# Side-chain swaps in a nanobody against CheW

The site on the bacterial chemotaxis protein CheW poses a mixed chemical problem. Its strands interleave hydrophobic side chains with acidic and basic ones, so a binder has to cover greasy patches while accommodating the charges beside them. Nothing here has been made or tested in a lab: the structures are computed, and every effect on binding is a prediction.

Target sequence: MNTTTSAPPESYCTFLVDGLLYGIEVQKVQEVIRAQPTTRVPLAPRVVRGLMNLRGHIVSMLSLRNALGLAPRSSDRPEMSVIIRSSEGPVGLLVDEIGDVMRVDQADCESVPGTLHRRQRSFLRCAYKLEQRLLLILDADRVATAMD

Starting nanobody: QVQLVESGGGLVQAGGSLRLSCAASGRTSSILLMGWFRQAQGKEREFVATILSSGGTTYYTNSVKGRFTISRDDATNTVYLQMNSLKPEDTAIYYCAAAEYFRPAGYPQPSNYKYWGQGTQVTVSS

Predicted complex (target, then binder):
């Protein structure tokens, strides 16, 4: 007996960091904007780039590259800001480029590749195999509370 | 502020083609998203296509996929809509729209666009 129930499709807002494609559920993304100047916070963890005023609300801006333990950014191109919703309020993630909004079947979610560094894997929930690359799904709440 | 000016509308026979243009002027460096909406007589304004300035990602409503192509010329701050295989159902006023931010769950909704052109008429005869 074959009882097959496909998981509902899920849509992800995608973006690039260090050449890898990451995603967060679209309903957890408040908005995407061009990176804005931030105010430094003395003694903040390295992952914290600073604070940004978003229409009267103070938003913590995190370097996703630093949170993932990746090499320093070598590009002079402007970063993009992905503002995500979290249980403690909105948080901004600095990323290299914005990708497509991708619709995928949740049933195709696979375990995160073991070849990724342990720190990268700790922020990921799963991976999807796309035709020519992987889509790495971030745990938005875990990323929003990154302290390093 | 940003001003949007459409051009390229007109009368065309079914199966024909038109190319719409929308020139943006003013503080265009703040614009992240540009696109097209249309409004047929007696109907609500509906999403047609949109394009992100960064990376050139495009989105289309289902009824125009494969027939319409949105493109952008960053040097002139102009967005285009190439409309091929036109049908009478494509008859509408076409509006250019722009936004300073991209809301992944909201981009088909007119309320997510801050700036609007005055529209250009496209009429497709049978």
């Amino acid at each position: 007996m074959n009882t097959t129930t496909s998981a509902p499709p899920e849509s992800y807002c995608t973006f690039l960091v260090d050449g890898l494609l990451y995603g967060i559920e679209v309903q957890k993304v408040q908005e995407v904007i061009r990176a804005q100047p931030t105010t430094r916070v003395p003694l903040a963890p390295r992952v914290v780039r600073g604070l940004m005023n978003l229409r009267g609300h103070i938003v913590s801006m995190l370097s996703l590259r630093n949170a993932l333990g990746l090499a320093p950014r070598s590009s002079d191109r402007p970063e993009m800001s992905v503002i995500i919703r979290s249980s403690e309020g909105p948080v901004g993630l600095l990323v290299d480029e914005i990708g497509d909004v991708m619709r995928v079947d949740q049933a195709d979610c696979e375990s995160v590749p073991g070849t990724l560094h342990r720190r990268q894997r700790s922020f990921l929930r799963c991976a999807y195999k796309l035709e020519q690359r992987l889509l790495l799904i971030l745990d938005a709440d875990r990323v929003a509370t990154a302290m390093d | 502020q940003v001003q949007l000016v459409e051009s390229g509308g007109g009368l065309v026979q079914a199966g024909g083609s038109l190319r719409l243009s929308c020139a943006a002027s003013g503080r265009t460096s703040s614009i992240l998203l540009m696109g097209w909406f249309r409004q047929a007589q007696g109907k609500e304004r509906e999403f047609v296509a949109t394009i992100l300035s960064s990376g050139g990602t495009t989105y289309y409503t289902n009824s125009v996929k494969g027939r319409f192509t949105i493109s952008r010329d960053d040097a002139t701050n102009t967005v285009y809509l190439q409309m091929n295989s036109l049908k009478p159902e494509d008859t509408a006023i076409y509006y250019c729209a722009a936004a300073e931010y991209f809301r992944p769950a909201g981009y088909p909704q007119p309320s997510n666009y801050k700036y609007w052109g005055q529209g250009t008429q496209v009429t497709v005869s049978s």

Residues are numbered sequentially along each chain, without an antibody numbering scheme. Every swap is in the binder, and each candidate is compared with the parent, the best design up to that point.

## I31T + L32W + Y101R

In CDR1, the I31 backbone hydrogen-bonds to target R34, and L32 rests on target V32, I33 and M80. In CDR3, Y101 grazes target E31, V32 and I33. Predicted affinity falls sharply, and no reliable pose emerges. Tryptophan may be too bulky here, but the swaps cannot be judged separately.

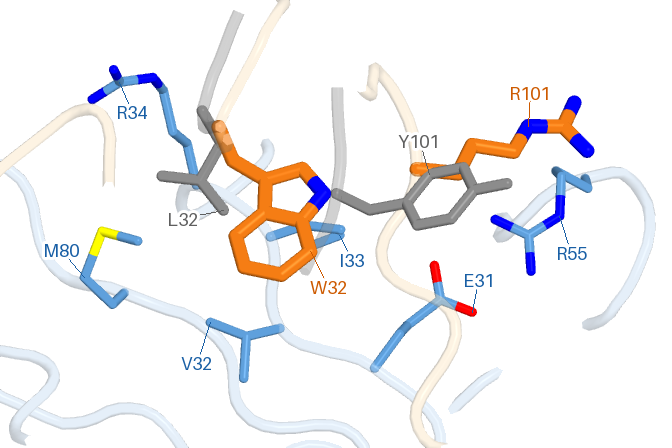
L32W and Y101R laid onto the parent's pose near target E31, V32, I33, R34, R55 and M80, with old side chains gray, new ones orange and target residues blue. Here and below, any dashes link polar atoms that lie close in one sampled model; some don't hold up in repeat predictions, and the text doesn't count them.

## S54L + F102Y + P104S

S54 in CDR2 brushes target M80. In CDR3, F102 pairs its backbone with target V32 and contacts V32 and V101, while P104 sits against target C13, V26 and V29. The result is a steep fall in predicted affinity, with no dependable placement. Adding hydroxyls at hydrophobic contacts is a plausible cause, though unproven.

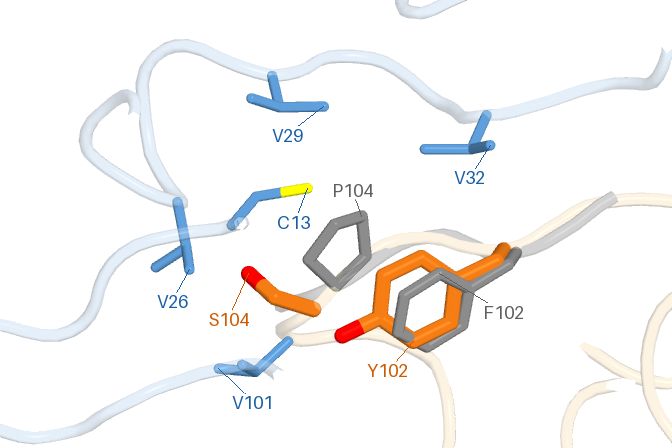
F102Y and P104S laid onto the parent's pose near target C13, V26, V29, V32 and V101.

## L32F

L32 lies against target V32, I33 and M80. With phenylalanine there, predicted affinity holds about level. The ring also reaches target R34, and binder T57 and Y59 gain hydrogen bonds to the target backbone. Losses elsewhere, including binder F102's contact with target V101, may cancel those gains. The parent stays.

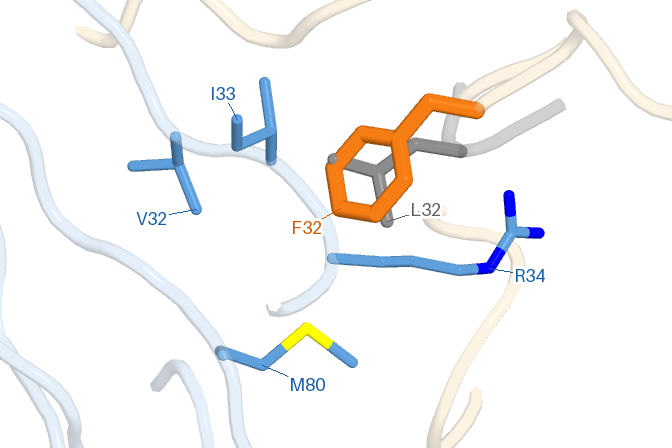
L32F beside target V32, I33, R34 and M80.

## E100D

Binder E100, in CDR3, only skims target I33. Predicted affinity rises, and this candidate becomes the parent. The shorter acid lightly touches target V32 and I33, while binder R72 comes near the like-charged target R34. These contacts do not explain the gain.

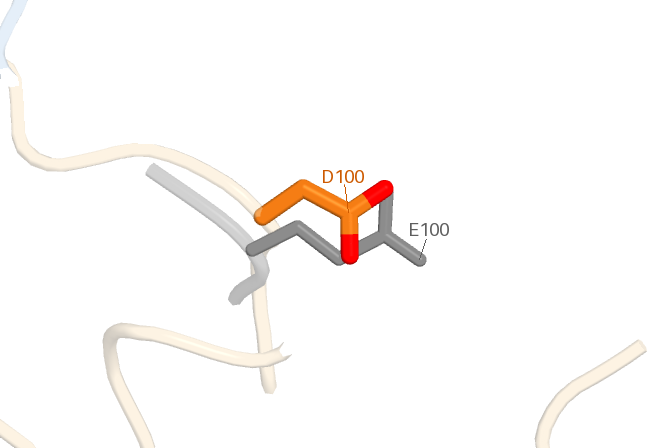
E100D, with no target residue close enough to be drawn.

## L52V + Y101L + R103F

L52 in CDR2 grazes target I98. Y101 and R103 both lean on target E31, and R103 forms a salt bridge with it while lying near the positive target R55. Predicted affinity falls far below the parent's, leaving no trustworthy pose. Surrounding an acid with purely hydrophobic side chains may be costly, but L52V could also contribute.

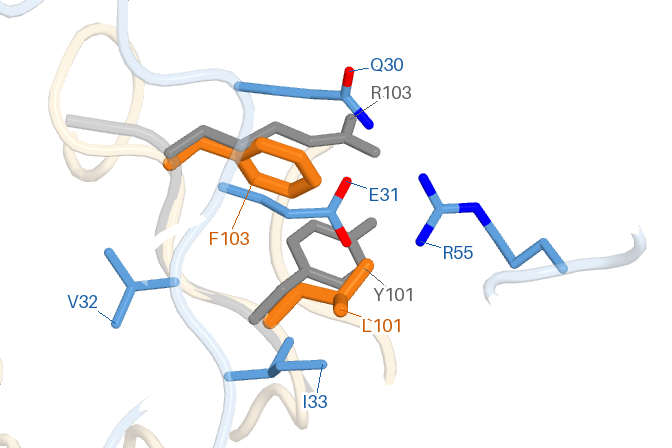
Y101L and R103F near target Q30, E31, V32, I33 and R55.

## L32F, with E100D in place

L32 still covers target V32, I33 and M80. On this parent, predicted affinity falls. Phenylalanine again adds target R34, and binder F102 again loses target V101, but no new hydrogen bonds appear. The larger ring may disturb neighboring contacts, this time without compensation.

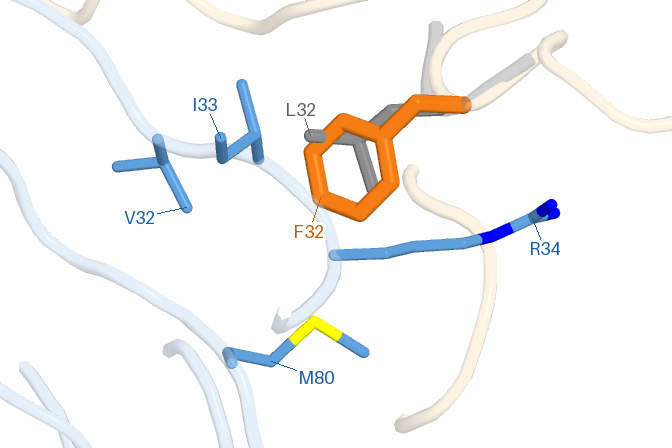
L32F against target V32, I33, R34 and M80.

## F102L

F102 makes a backbone hydrogen bond with target V32 and lays its ring against V32 and V101. Leucine brings a large fall in predicted affinity, and the binder has no convincing pose. Since leucine is also hydrophobic, the ring's size and flat shape probably matter.

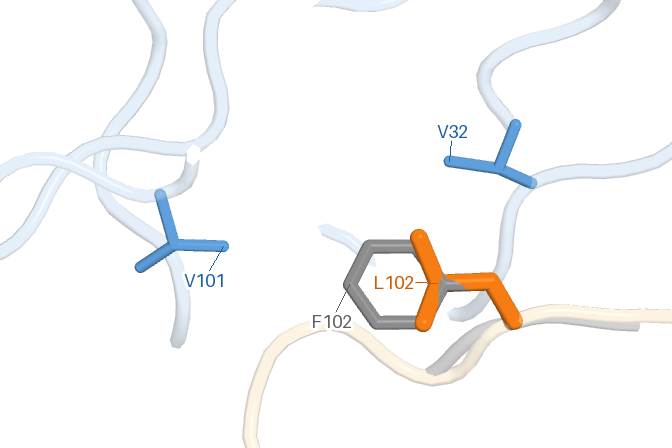
F102L near target V32 and V101.

## S53H

S53 in CDR2 hydrogen-bonds to target R34. Predicted affinity is essentially unchanged, so serine stays. Histidine keeps the bond, suggesting that either polar side chain can serve this arginine.

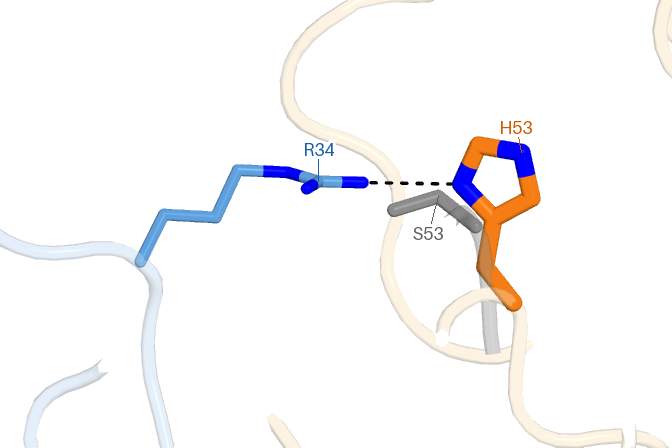
S53H beside target R34.

## A105I

A105 in CDR3 makes glancing contact with target V26. Here predicted affinity falls. Isoleucine settles against the polar target Q27, and binder S53 loses its bond to target R34. The branched side chain may shift the binder without finding a hydrophobic partner.

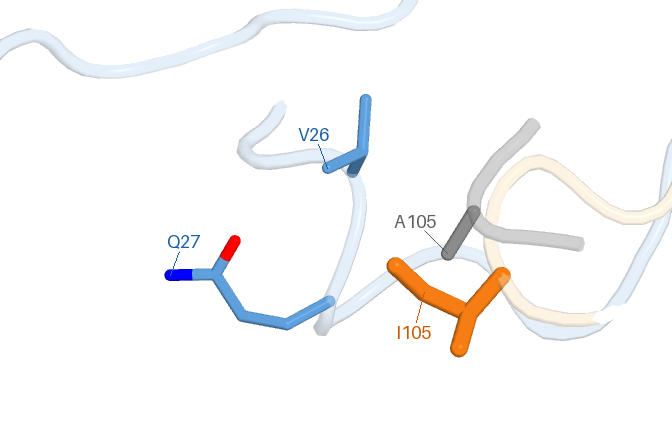
A105I near target V26 and Q27.

## L52Y

L52 just reaches target I98. Tyrosine leaves predicted affinity about where it was, and the parent stands. The ring contacts target I98 and V101, and binder G55 and T57 gain hydrogen bonds to target D100 and V101, respectively. Binder I31 and S53 both release target R34, so one set of contacts seems to be traded for another.

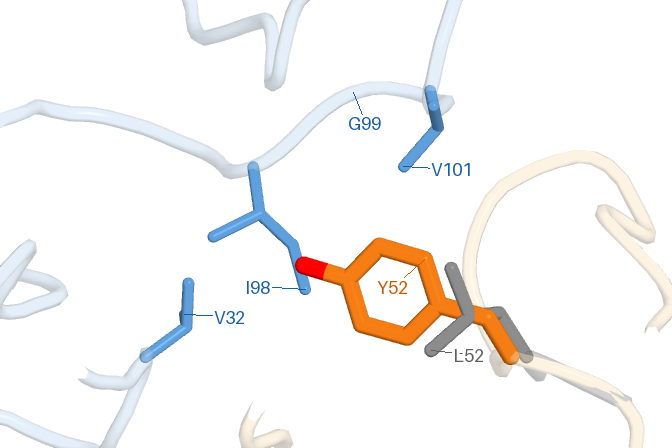
L52Y near target V32, I98, G99 and V101, with the parent laid onto the new pose.

## S54I + T57R + R103N

S54 now grazes target R77, and T57 in CDR2 rests on target D100. R103 forms its salt bridge with target E31, close to target R55. Together the swaps make predicted affinity rise, and all three enter the parent.

I54 lies against target R34 and M80. R57 forms salt bridges with target E97 and D100, hydrogen-bonds to the I98 backbone and runs along G99 and D100. Binder Y59 gains a bond to the target G99 backbone. N103 only brushes target V29 and Q30, giving up both the salt bridge and the like-charge neighbor. Better charge matching and added packing probably help, but this candidate cannot apportion the credit.

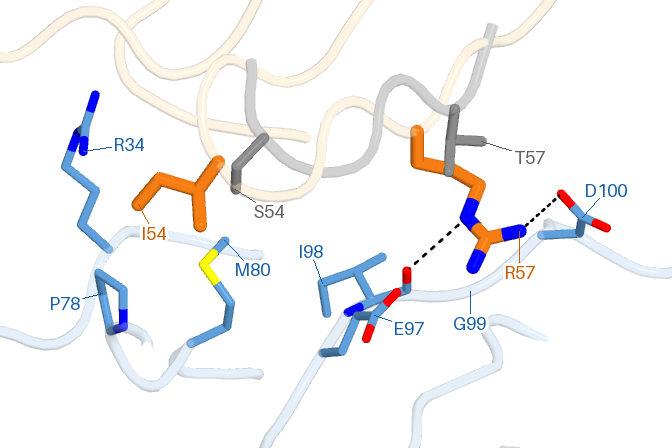
T57R and S54I among target R34, P78, M80, E97, I98, G99 and D100.

## L52G + I54S + N103R

In this parent, L52 contacts target I98, I54 covers target R34 and M80, and N103 skims target V29 and Q30. Predicted affinity falls heavily. Neither G52 nor S54 keeps a lasting contact, and R103 returns to target E31 and the like-charged R55. Binder R57 also loses its links to target E97 and I98. Stripping hydrophobic support from CDR2 may loosen the loop, though no swap is isolated.

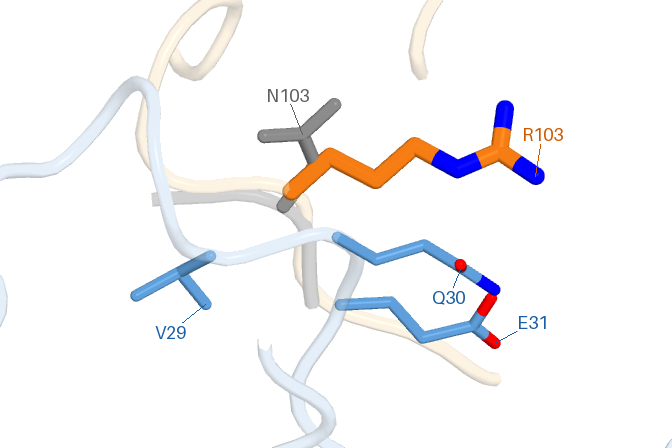
N103R near target V29, Q30 and E31.

## F102Y

F102 retains its backbone bond to target V32, and its ring now touches V32 and I98. One added hydroxyl makes predicted affinity fall sharply. Tyrosine keeps the V32 contacts but loses I98, and binder R57's salt bridge to target E97 disappears. The hydroxyl probably fits poorly in this hydrophobic spot.

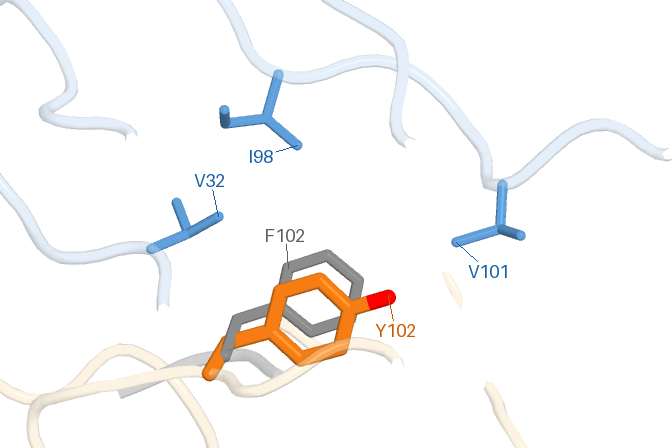
F102Y beside target V32, I98 and V101.

## Y101R

Y101 leans on target E31. Predicted affinity barely moves, and tyrosine is kept. Arginine also lies against E31, but makes no salt bridge and comes near target R55. Repulsion there may offset any attraction to the acid.

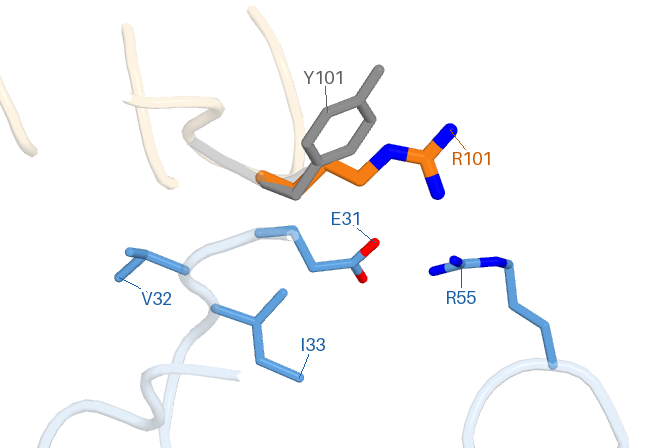
Y101R near target E31, V32, I33 and R55.

## R57I + F102L + K114E

R57 engages the target strand from E97 to D100, F102 holds target V32 and I98, and K114 in CDR3 has no persistent contact. For this combination, predicted affinity falls. I57 touches target I98, G99 and D100 but cannot form salt bridges. L102 keeps target V32 and loses I98, while E114 makes no lasting contact. Either of the first two swaps could account for the loss. F102L appears less damaging here than in its earlier setting.

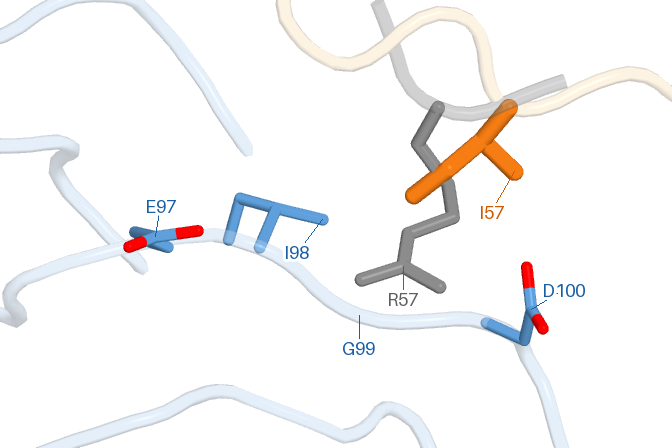
R57I beside target E97, I98, G99 and D100.

## R57V

R57 pairs with target E97 and D100 and bonds to the I98 backbone. Predicted affinity falls with valine, which only grazes target I98, G99 and D100. Binder Y59 also loses its contact with D100. This single swap suggests that arginine's reach and charge both suit the acidic strand.

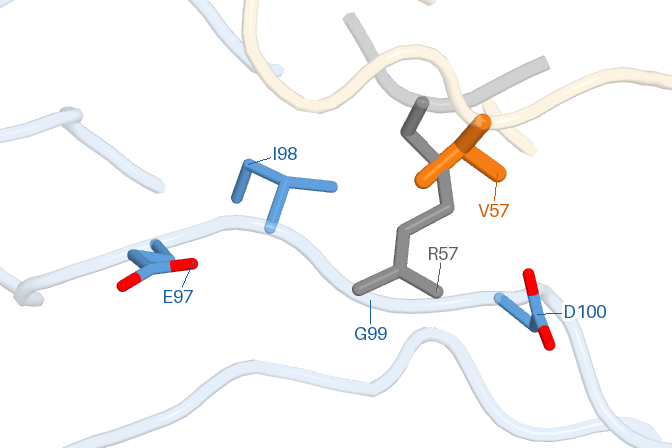
R57V beside target E97, I98, G99 and D100.

## The resulting design

The best design carries S54I + T57R + E100D + R103N. Its predicted affinity is above that of the start, though its modelled interface is only moderately certain.

Final sequence: QVQLVESGGGLVQAGGSLRLSCAASGRTSSILLMGWFRQAQGKEREFVATILSIGGRTYYTNSVKGRFTISRDDATNTVYLQMNSLKPEDTAIYYCAAADYFNPAGYPQPSNYKYWGQGTQVTVSS

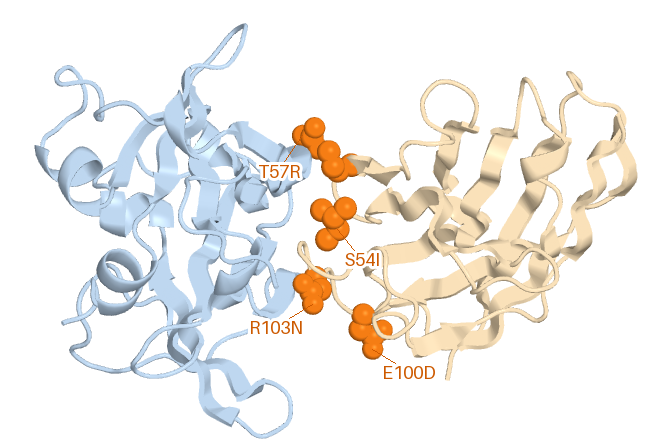
The whole final complex, with the target pale blue, the binder pale orange and the side chains that differ from the start as orange spheres.

## What CheW wants from a binder

The predictions favor phenylalanine at binder position 102, with its backbone paired to target V32 and its ring against V32 and I98. They also favor a long, positive side chain at 57, facing target E97 and D100, with binder Y59 bonded to the same strand.

Hydrophobic side chains support these anchors in the model: binder L32 on target I33 and M80, L52 on target I98, I54 on target M80 and R34, and P104 on target C13, V26 and V29. The evidence for I54, P104 and the neutral N103 comes only from combined swaps. Position 53 accepts serine or histidine as a partner for target R34, and 101 accepts tyrosine or arginine. Aspartate is preferred to glutamate at binder position 100, for unclear reasons.

The predictions argue against tyrosine or leucine at 102, short hydrophobic residues at 57, and isoleucine in place of A105. Larger rings at 32 or 52 bring no predicted gain, even where they add contacts.